# Substitutions in an antibody Fv modelled against a Streptomyces acyl carrier protein

Target, a Streptomyces acyl carrier protein: MDNTYERLVDILTDKFEIPAAHIDPQATLGELELDSLSAVELFVTLQDHYDVELDDSYASPDTSLETLASLVGTQLAAVRADRQ

Starting antibody Fv: VH: QVQLTESGPGLVAPSQSLSITCTVSGFSLTVNEIHWVRQPPGKGLEWLVVIKVNNVKDYNSALKSRLSISKDNSKSQVFLKMNSLQTDDTAMYYCARSVSMAYWGQGTTLTVSS VL: DIELTQSPATLSVTPGDSVSLSCRASQSVLLKLHWYQQKSHESPRLLIKYASRLVSGIPSRFSGSGSGTDFTLSINSVETEDFGMYFCQQQRKYPYTFGGGTKLEIK

Structure prediction before any mutation:
């Protein structure tokens, strides 16, 4: 299983051009100044990367990156088990 | 291959209840949500309800008092019930899989007529 | 409820023409806007998800653009199999809602 947190960091630094110095596991989407539209773009990017549909209803400005990675990772594990 | 199939009564009298079943194959209800959508003849689409993987349900508020939804994951079935039918509930009823509703059943026709 | 207004209601074209269909939302739906095709006596078929993302298996002559409240579905060089109804749908807020549709018909 890929490290979902590392994938999030790659997307945030590459696609959203967020400085790596601002990124740590406890940083929230709001603290990184990701608005609602950017948050949807983040989820769509993750969906393309993993070739799955993800439920983004859990995401809010208060969601930390480590919480987001955990929620995404749980969904990925469930989808992969179902595909087996 | 992914497949959804609706089954229902076809013809129902006014004031009675609708019960329709969505039977799915090629995927599990433990990781996929199911939506119900209806389409009156010659008209547009109306979203009715979703049942999510964790059994959370969200209803179209205009119809919430008349709708109920449940599922049986082991039987791969989702059940929709609608009470107090009126003639304007006549429509094709579809079930659809996933958040973006990429997979749809063929639909089942409900006619509400005396 | 988020209202989606599609225009025009009917679009009459000759095969080979290029067309654009409009969908406007009464409030922002971000990118959570999807486009469906529905031919007579068939279930809706997803064409475009999240405003601009082409679904696997859909011809590349279909494309989508927009965000927020103003969205466009474009068909470059319409083919005879493209005639039918086109609906937009938002999935930002419950109840999920559909537009009234645009009928694409042969001139």
């Amino acid at each position: 299983m890929d490290n979902t947190y590392e994938r999030l960091v790659d997307i945030l630094t590459d696609k959203f051009e967020i400085p790596a110095a601002h990124i740590d596991p406890q940083a929230t989407l709001g603290e990184l100044e990701l608005d609602s539209l950017s948050a949807v773009e983040l989820f769509v990017t993750l969906q393309d990367h993993y070739d799955v549909e993800l439920d983004d209803s859990y995401a809010s400005p208060d969601t930390s990156l480590e919480t987001l990675a955990s929620l995404v990772g749980t969904q990925l594990a469930a989808v992969r088990a179902d595909r087996q | 291959q992914v497949q959804l199939t609706e089954s229902g009564p076809g013809l129902v009298a006014p004031s009675q209840s609708l019960s329709i079943t969505c039977t799915v194959s090629g995927f599990s209800l433990t990781v996929n949500e199911i939506h119900w959508v209806r389409q009156p003849p010659g008209k547009g689409l109306e979203w009715l309800v979703v049942i999510k993987v964790n059994n959370v349900k969200d209803y179209n508020s205009a119809l919430k008092s008349r709708l109920s939804i449940s599922k049986d994951n082991s039987k791969s079935q989702v059940f929709l019930k609608m009470n107090s039918l009126q003639t304007d509930d006549t429509a094709m009823y579809y079930c659809a899989r996933s958040v973006s509703m990429a997979y749809w059943g063929q639909g089942t026709t409900l006619t509400v007529s005396s | 409820d988020i209202e989606l207004t599609q225009s025009p209601a009917t679009l009459s074209v000759t095969p080979g023409d290029s067309v654009s269909l409009s969908c406007r939302a009464s409030q922002s739906v971000l990118l959570k806007l999807h486009w469906y095709q529905q031919k007579s006596h068939e279930s809706p078929r997803l064409l475009i998800k999240y405003a601009s993302r082409l679904v696997s298996g859909i011809p590349s002559r279909f494309s989508g653009s927009g965000s927020g409240t103003d969205f466009t579905l474009s068909i470059n060089s319409v083919e005879t199999e493209d005639f039918g109804m086109y609906f937009c749908q938002q999935q930002r807020k419950y109840p999920y809602t559909f537009g009234g549709g645009t009928k694409l018909e042969i001139k």

Residues are numbered sequentially along each chain, not by an antibody scheme. Those marked heavy or light belong to the binder. All structures and binding outcomes were computed, not measured.

The site combined an acidic target loop, Glu53 to Ser57, with neighbouring helices. At the start, heavy CDR-H3 hydrogen-bonded to target Glu53, and heavy Val31 rested on target Ala78 and Asp82. Light CDR-L1 and CDR-L2 covered the largely hydrophobic patch of target Leu37, Val40 and Val44, with salt bridges to target Asp48 and Asp56.

## Heavy S100G and light L31A

This mutant showed far poorer predicted binding than the starting design and could not be placed reliably on the target. Heavy Ser100 had hydrogen-bonded to target Glu53, while light Leu31 had lain against target Leu37, Val40 and Glu41. Losing either the hydroxyl or the hydrophobic bulk could have been responsible.

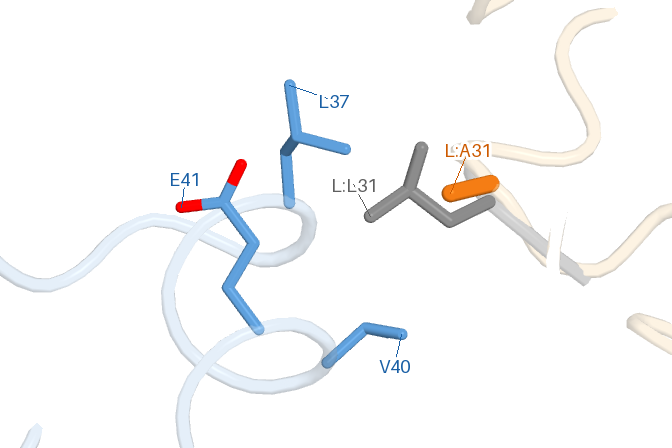
Light L31A overlaid on the earlier pose near target Leu37, Val40 and Glu41, with the old side chain gray, the new one orange and target residues blue. Throughout, dashed lines are the polar contacts of just the one model drawn; the text goes by what most predictions agree on, which may be fewer bonds.

## Heavy S98P

The heavy S98P mutant was predicted to engage the target much less strongly than the starting design, with no dependable pose. Proline could not donate the hydrogen bond that heavy Ser98 had made to target Glu53, and its ring may also have distorted CDR-H3.

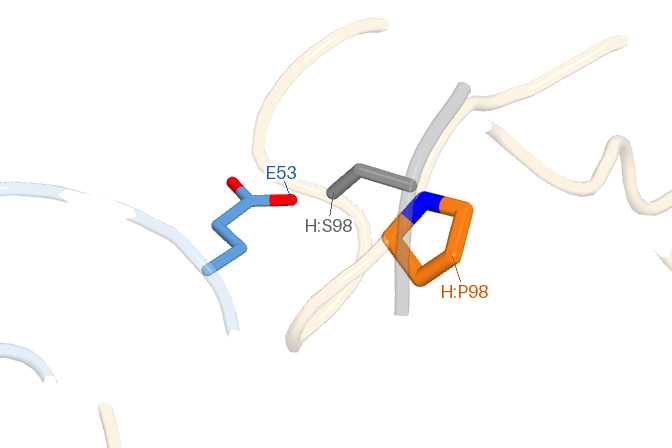
Heavy S98P beside target Glu53.

## Heavy V99F and light L30Y

With these substitutions, the binder was expected to bind far less strongly, and its placement became uncertain. Heavy Val99 had made a backbone hydrogen bond to target Glu53, and light Leu30 had touched target Ser36, Leu37 and Val40. Either aromatic ring may have been too bulky.

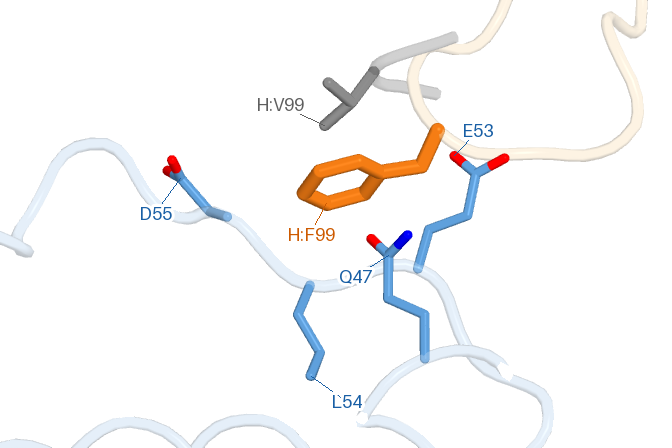
Heavy V99F overlaid on the earlier pose near target Gln47, Glu53, Leu54 and Asp55.

## Light R53G

Modelling suggested that light R53G greatly weakened binding, leaving no trustworthy pose. In CDR-L2, light Arg53 had leaned on target Val44 and formed a salt bridge with target Asp48. Glycine offered neither reach nor charge, which probably explained the loss.

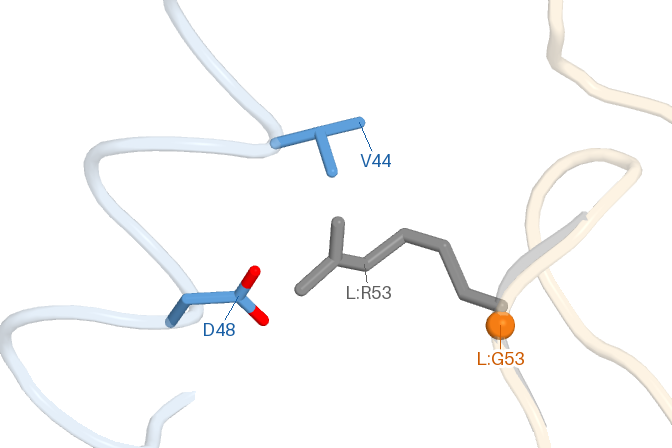
Light R53G overlaid on the earlier pose near target Val44 and Asp48.

## Heavy S98D and S100T

This pair severely compromised predicted affinity, and no convincing complex emerged. Both serines had hydrogen-bonded to target Glu53. Aspartate may have repelled that carboxylate, or threonine's extra methyl may have crowded it; the effects could not be separated.

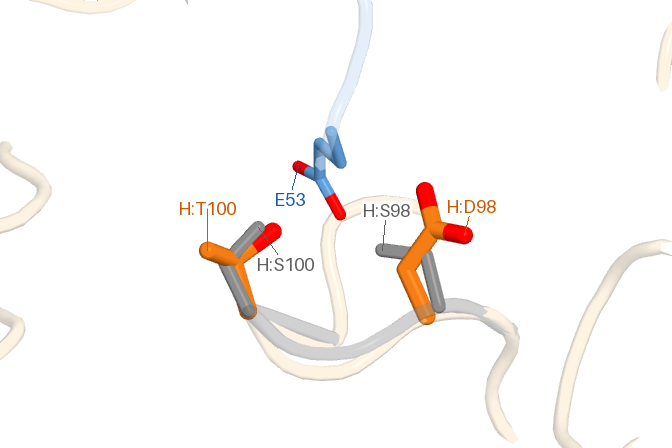
Heavy S98D and S100T overlaid on the earlier pose near target Glu53.

## Light K32T and R53E

This mutant showed much poorer computed binding and no settled orientation. Light Lys32 had touched target Val40 and paired with target Asp56, while light Arg53 had paired with target Asp48. Removing one positive charge and reversing the other plausibly suited this acidic surface badly. The starting design remained the best so far.

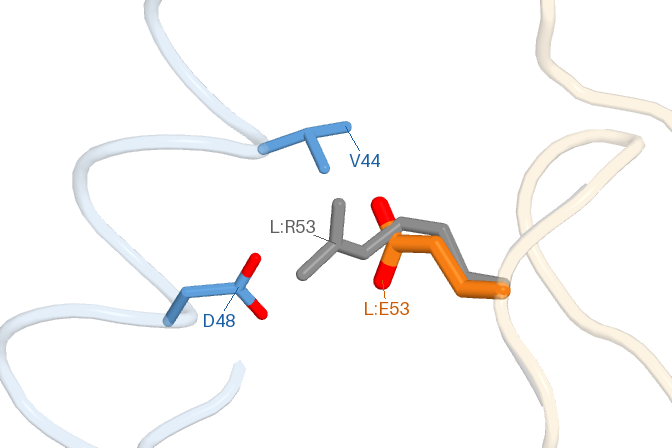
Light R53E overlaid on the earlier pose near target Val44 and Asp48.

## Heavy V99I

The heavy V99I mutant was predicted to engage the target more strongly than the starting design. Isoleucine kept the backbone hydrogen bond to target Glu53 and added packing against target Glu53, Leu54 and Asp55. Its extra carbon apparently filled space along the loop while preserving valine's branched shape. This became the best design so far.

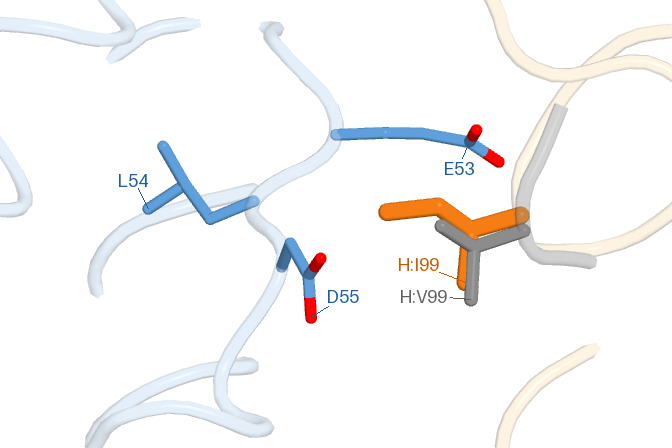
Heavy V99I beside target Glu53, Leu54 and Asp55.

## Heavy S98N

Given heavy S98N, the binder was expected to bind about as strongly as the best design so far. The serine's hydrogen bond to target Glu53 gave way to a glancing contact, so that bond appeared dispensable when a small, neutral polar residue took over. The substitution was not kept at this stage.

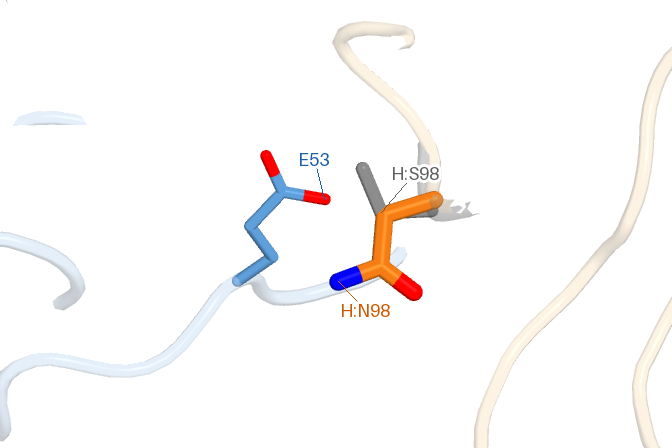
Heavy S98N beside target Glu53.

## Light L30M

The calculations indicated that light L30M weakened binding. Methionine met target Ser36, Leu37 and Val40 just as leucine had, so the contacts did not explain the decline. Its more flexible chain may have fitted less snugly.

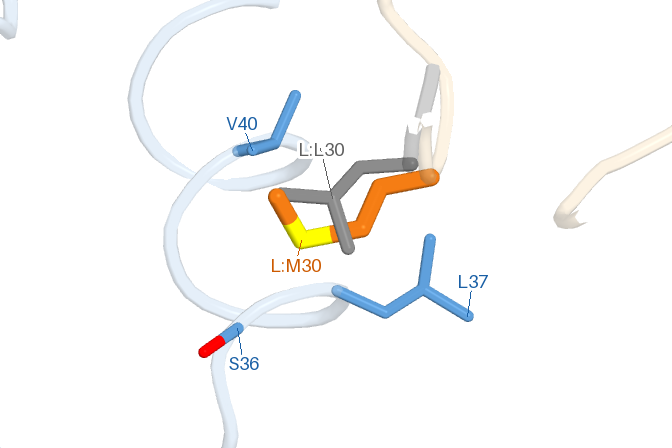
Light L30M beside target Ser36, Leu37 and Val40.

## Heavy I99N

Heavy I99N reduced predicted affinity. Asparagine only grazed target Glu53, Leu54 and Asp55, and the backbone hydrogen bond disappeared, as did a salt bridge between heavy Lys52 and target Asp55. Despite its charge, this loop seemed to prefer a nonpolar partner here.

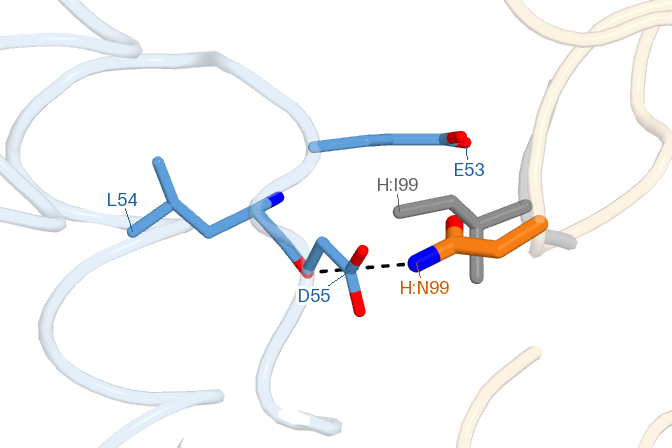
Heavy I99N beside target Glu53, Leu54 and Asp55.

## Light R92N

The light R92N mutant showed far poorer modelled binding and lacked a reliable pose. Light Arg92, in CDR-L3, had made no lasting target contact, so the cause was unclear. Its positive charge may have attracted the acidic target from a distance.

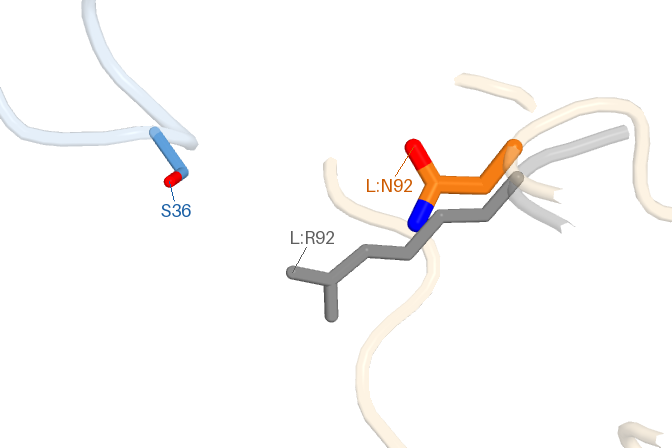
Light R92N overlaid on the earlier pose near target Ser36.

## Light L30Y and L31M

This mutant was predicted to engage the target far less strongly than the best design so far, and its position was uncertain. The two leucines had together covered target Ser36, Leu37, Val40 and Glu41. Both mutants carrying light Tyr30 fared badly, hinting at crowding, but neither tested it alone.

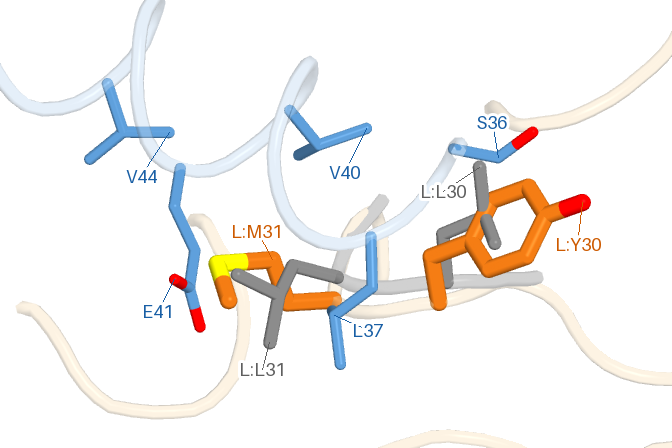
Light L30Y and L31M beside target Ser36, Leu37, Val40, Glu41 and Val44.

## Heavy N32Y and S98N

With this pair, the binder was expected to bind more strongly. In CDR-H1, heavy Asn32 had only brushed target Asp82; tyrosine lightly touched target Val79 and Arg83 as well, and neighbouring heavy Val31 gained packing on target Val79. Heavy Asn98 here hydrogen-bonded to target Glu53, as serine had.

Since S98N alone had made little difference, the gain probably came from the tyrosine or the combination, perhaps by seating CDR-H1 better against the helix. Both substitutions joined V99I in the best design so far.

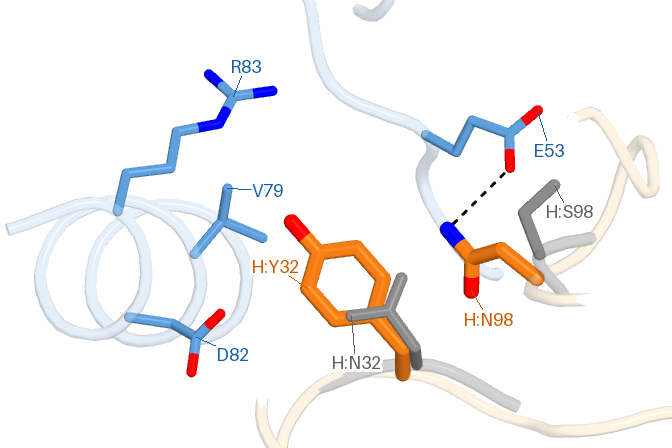
Heavy N32Y and S98N with target Glu53, Val79, Asp82 and Arg83.

## Heavy D58G

The models suggested that heavy D58G strengthened binding. Neither residue at this CDR-H2 position made a steady target contact, although a salt bridge appeared elsewhere, between light framework Lys49 and target Glu53. The effect was presumably indirect, through reduced negative charge or altered backbone flexibility. This mutant became the best design so far.

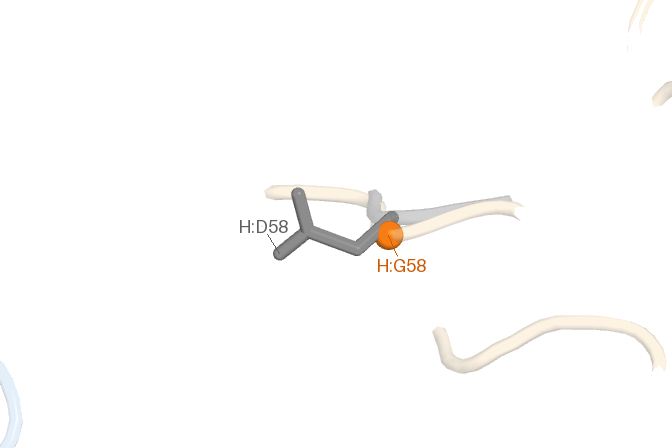
Heavy D58G, with no target residue near enough to be drawn.

## Heavy I99H

Heavy I99H lowered predicted affinity. Histidine retained the backbone hydrogen bond to target Glu53 and the contact with target Asp55, but lost isoleucine's packing on Glu53. A flat, polar ring seemingly fitted less well than a branched aliphatic chain, and isoleucine stayed.

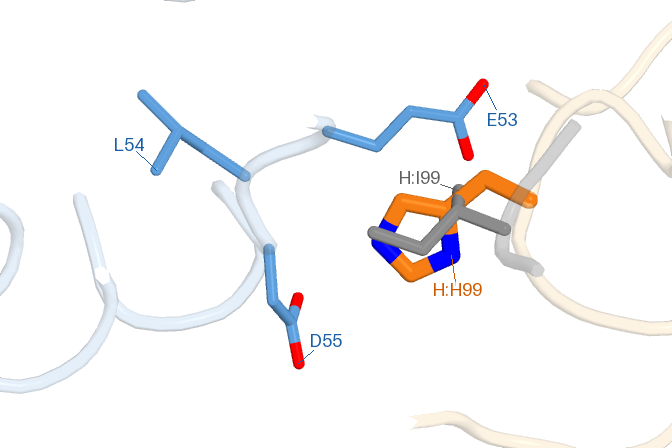
Heavy I99H beside target Glu53, Leu54 and Asp55.

## The final design

The best design overall carried heavy N32Y, D58G, S98N and V99I, with the light chain unchanged. It was predicted to bind far better than the starting design, in a confidently modelled pose.

Final sequence: VH: QVQLTESGPGLVAPSQSLSITCTVSGFSLTVYEIHWVRQPPGKGLEWLVVIKVNNVKGYNSALKSRLSISKDNSKSQVFLKMNSLQTDDTAMYYCARNISMAYWGQGTTLTVSS VL: DIELTQSPATLSVTPGDSVSLSCRASQSVLLKLHWYQQKSHESPRLLIKYASRLVSGIPSRFSGSGSGTDFTLSINSVETEDFGMYFCQQQRKYPYTFGGGTKLEIK

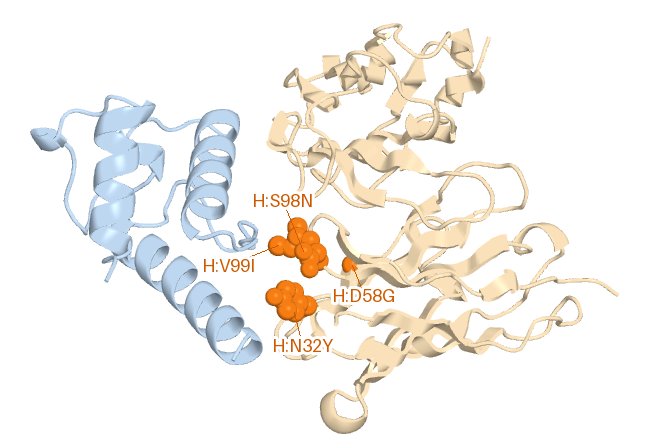
The final complex, with the target pale blue, the binder pale orange and side chains that differ from the start as orange spheres.

## What the predictions favored

At the target's acidic loop, the predictions favored surrounding Glu53 with CDR-H3. Heavy position 98 accepted serine or asparagine, but not proline. Heavy position 99 did best with isoleucine, which packed better than valine, asparagine or histidine. Heavy Ser100 supplied backbone and side-chain hydrogen bonds, though it was never changed alone.

On the helices, the favored designs kept light Leu30 and Leu31 over target Leu37 and Val40, light Tyr50 on target Val44 and Gln47, and heavy Val31 on target Ala78, Val79 and Asp82. Tyrosine at heavy position 32 appeared to help this last patch.

Positive side chains met the target's carboxylates: light Arg53 at Asp48, light Lys32 at Asp56, light Lys49 at Glu53 and heavy Lys52 at Asp55. Like charges remained close between heavy Glu33 and target Asp55, and between light Arg53 and target Lys15, at unknown cost.

Overall, the predictions favored compact aliphatic packing, neutral hydrogen-bond donors and retained positive charge, even at the non-contacting light Arg92. They argued against replacing the CDR-L1 leucines and, less certainly because those substitutions came in pairs, against new acidic residues or aromatic bulk at heavy 99 and light 30.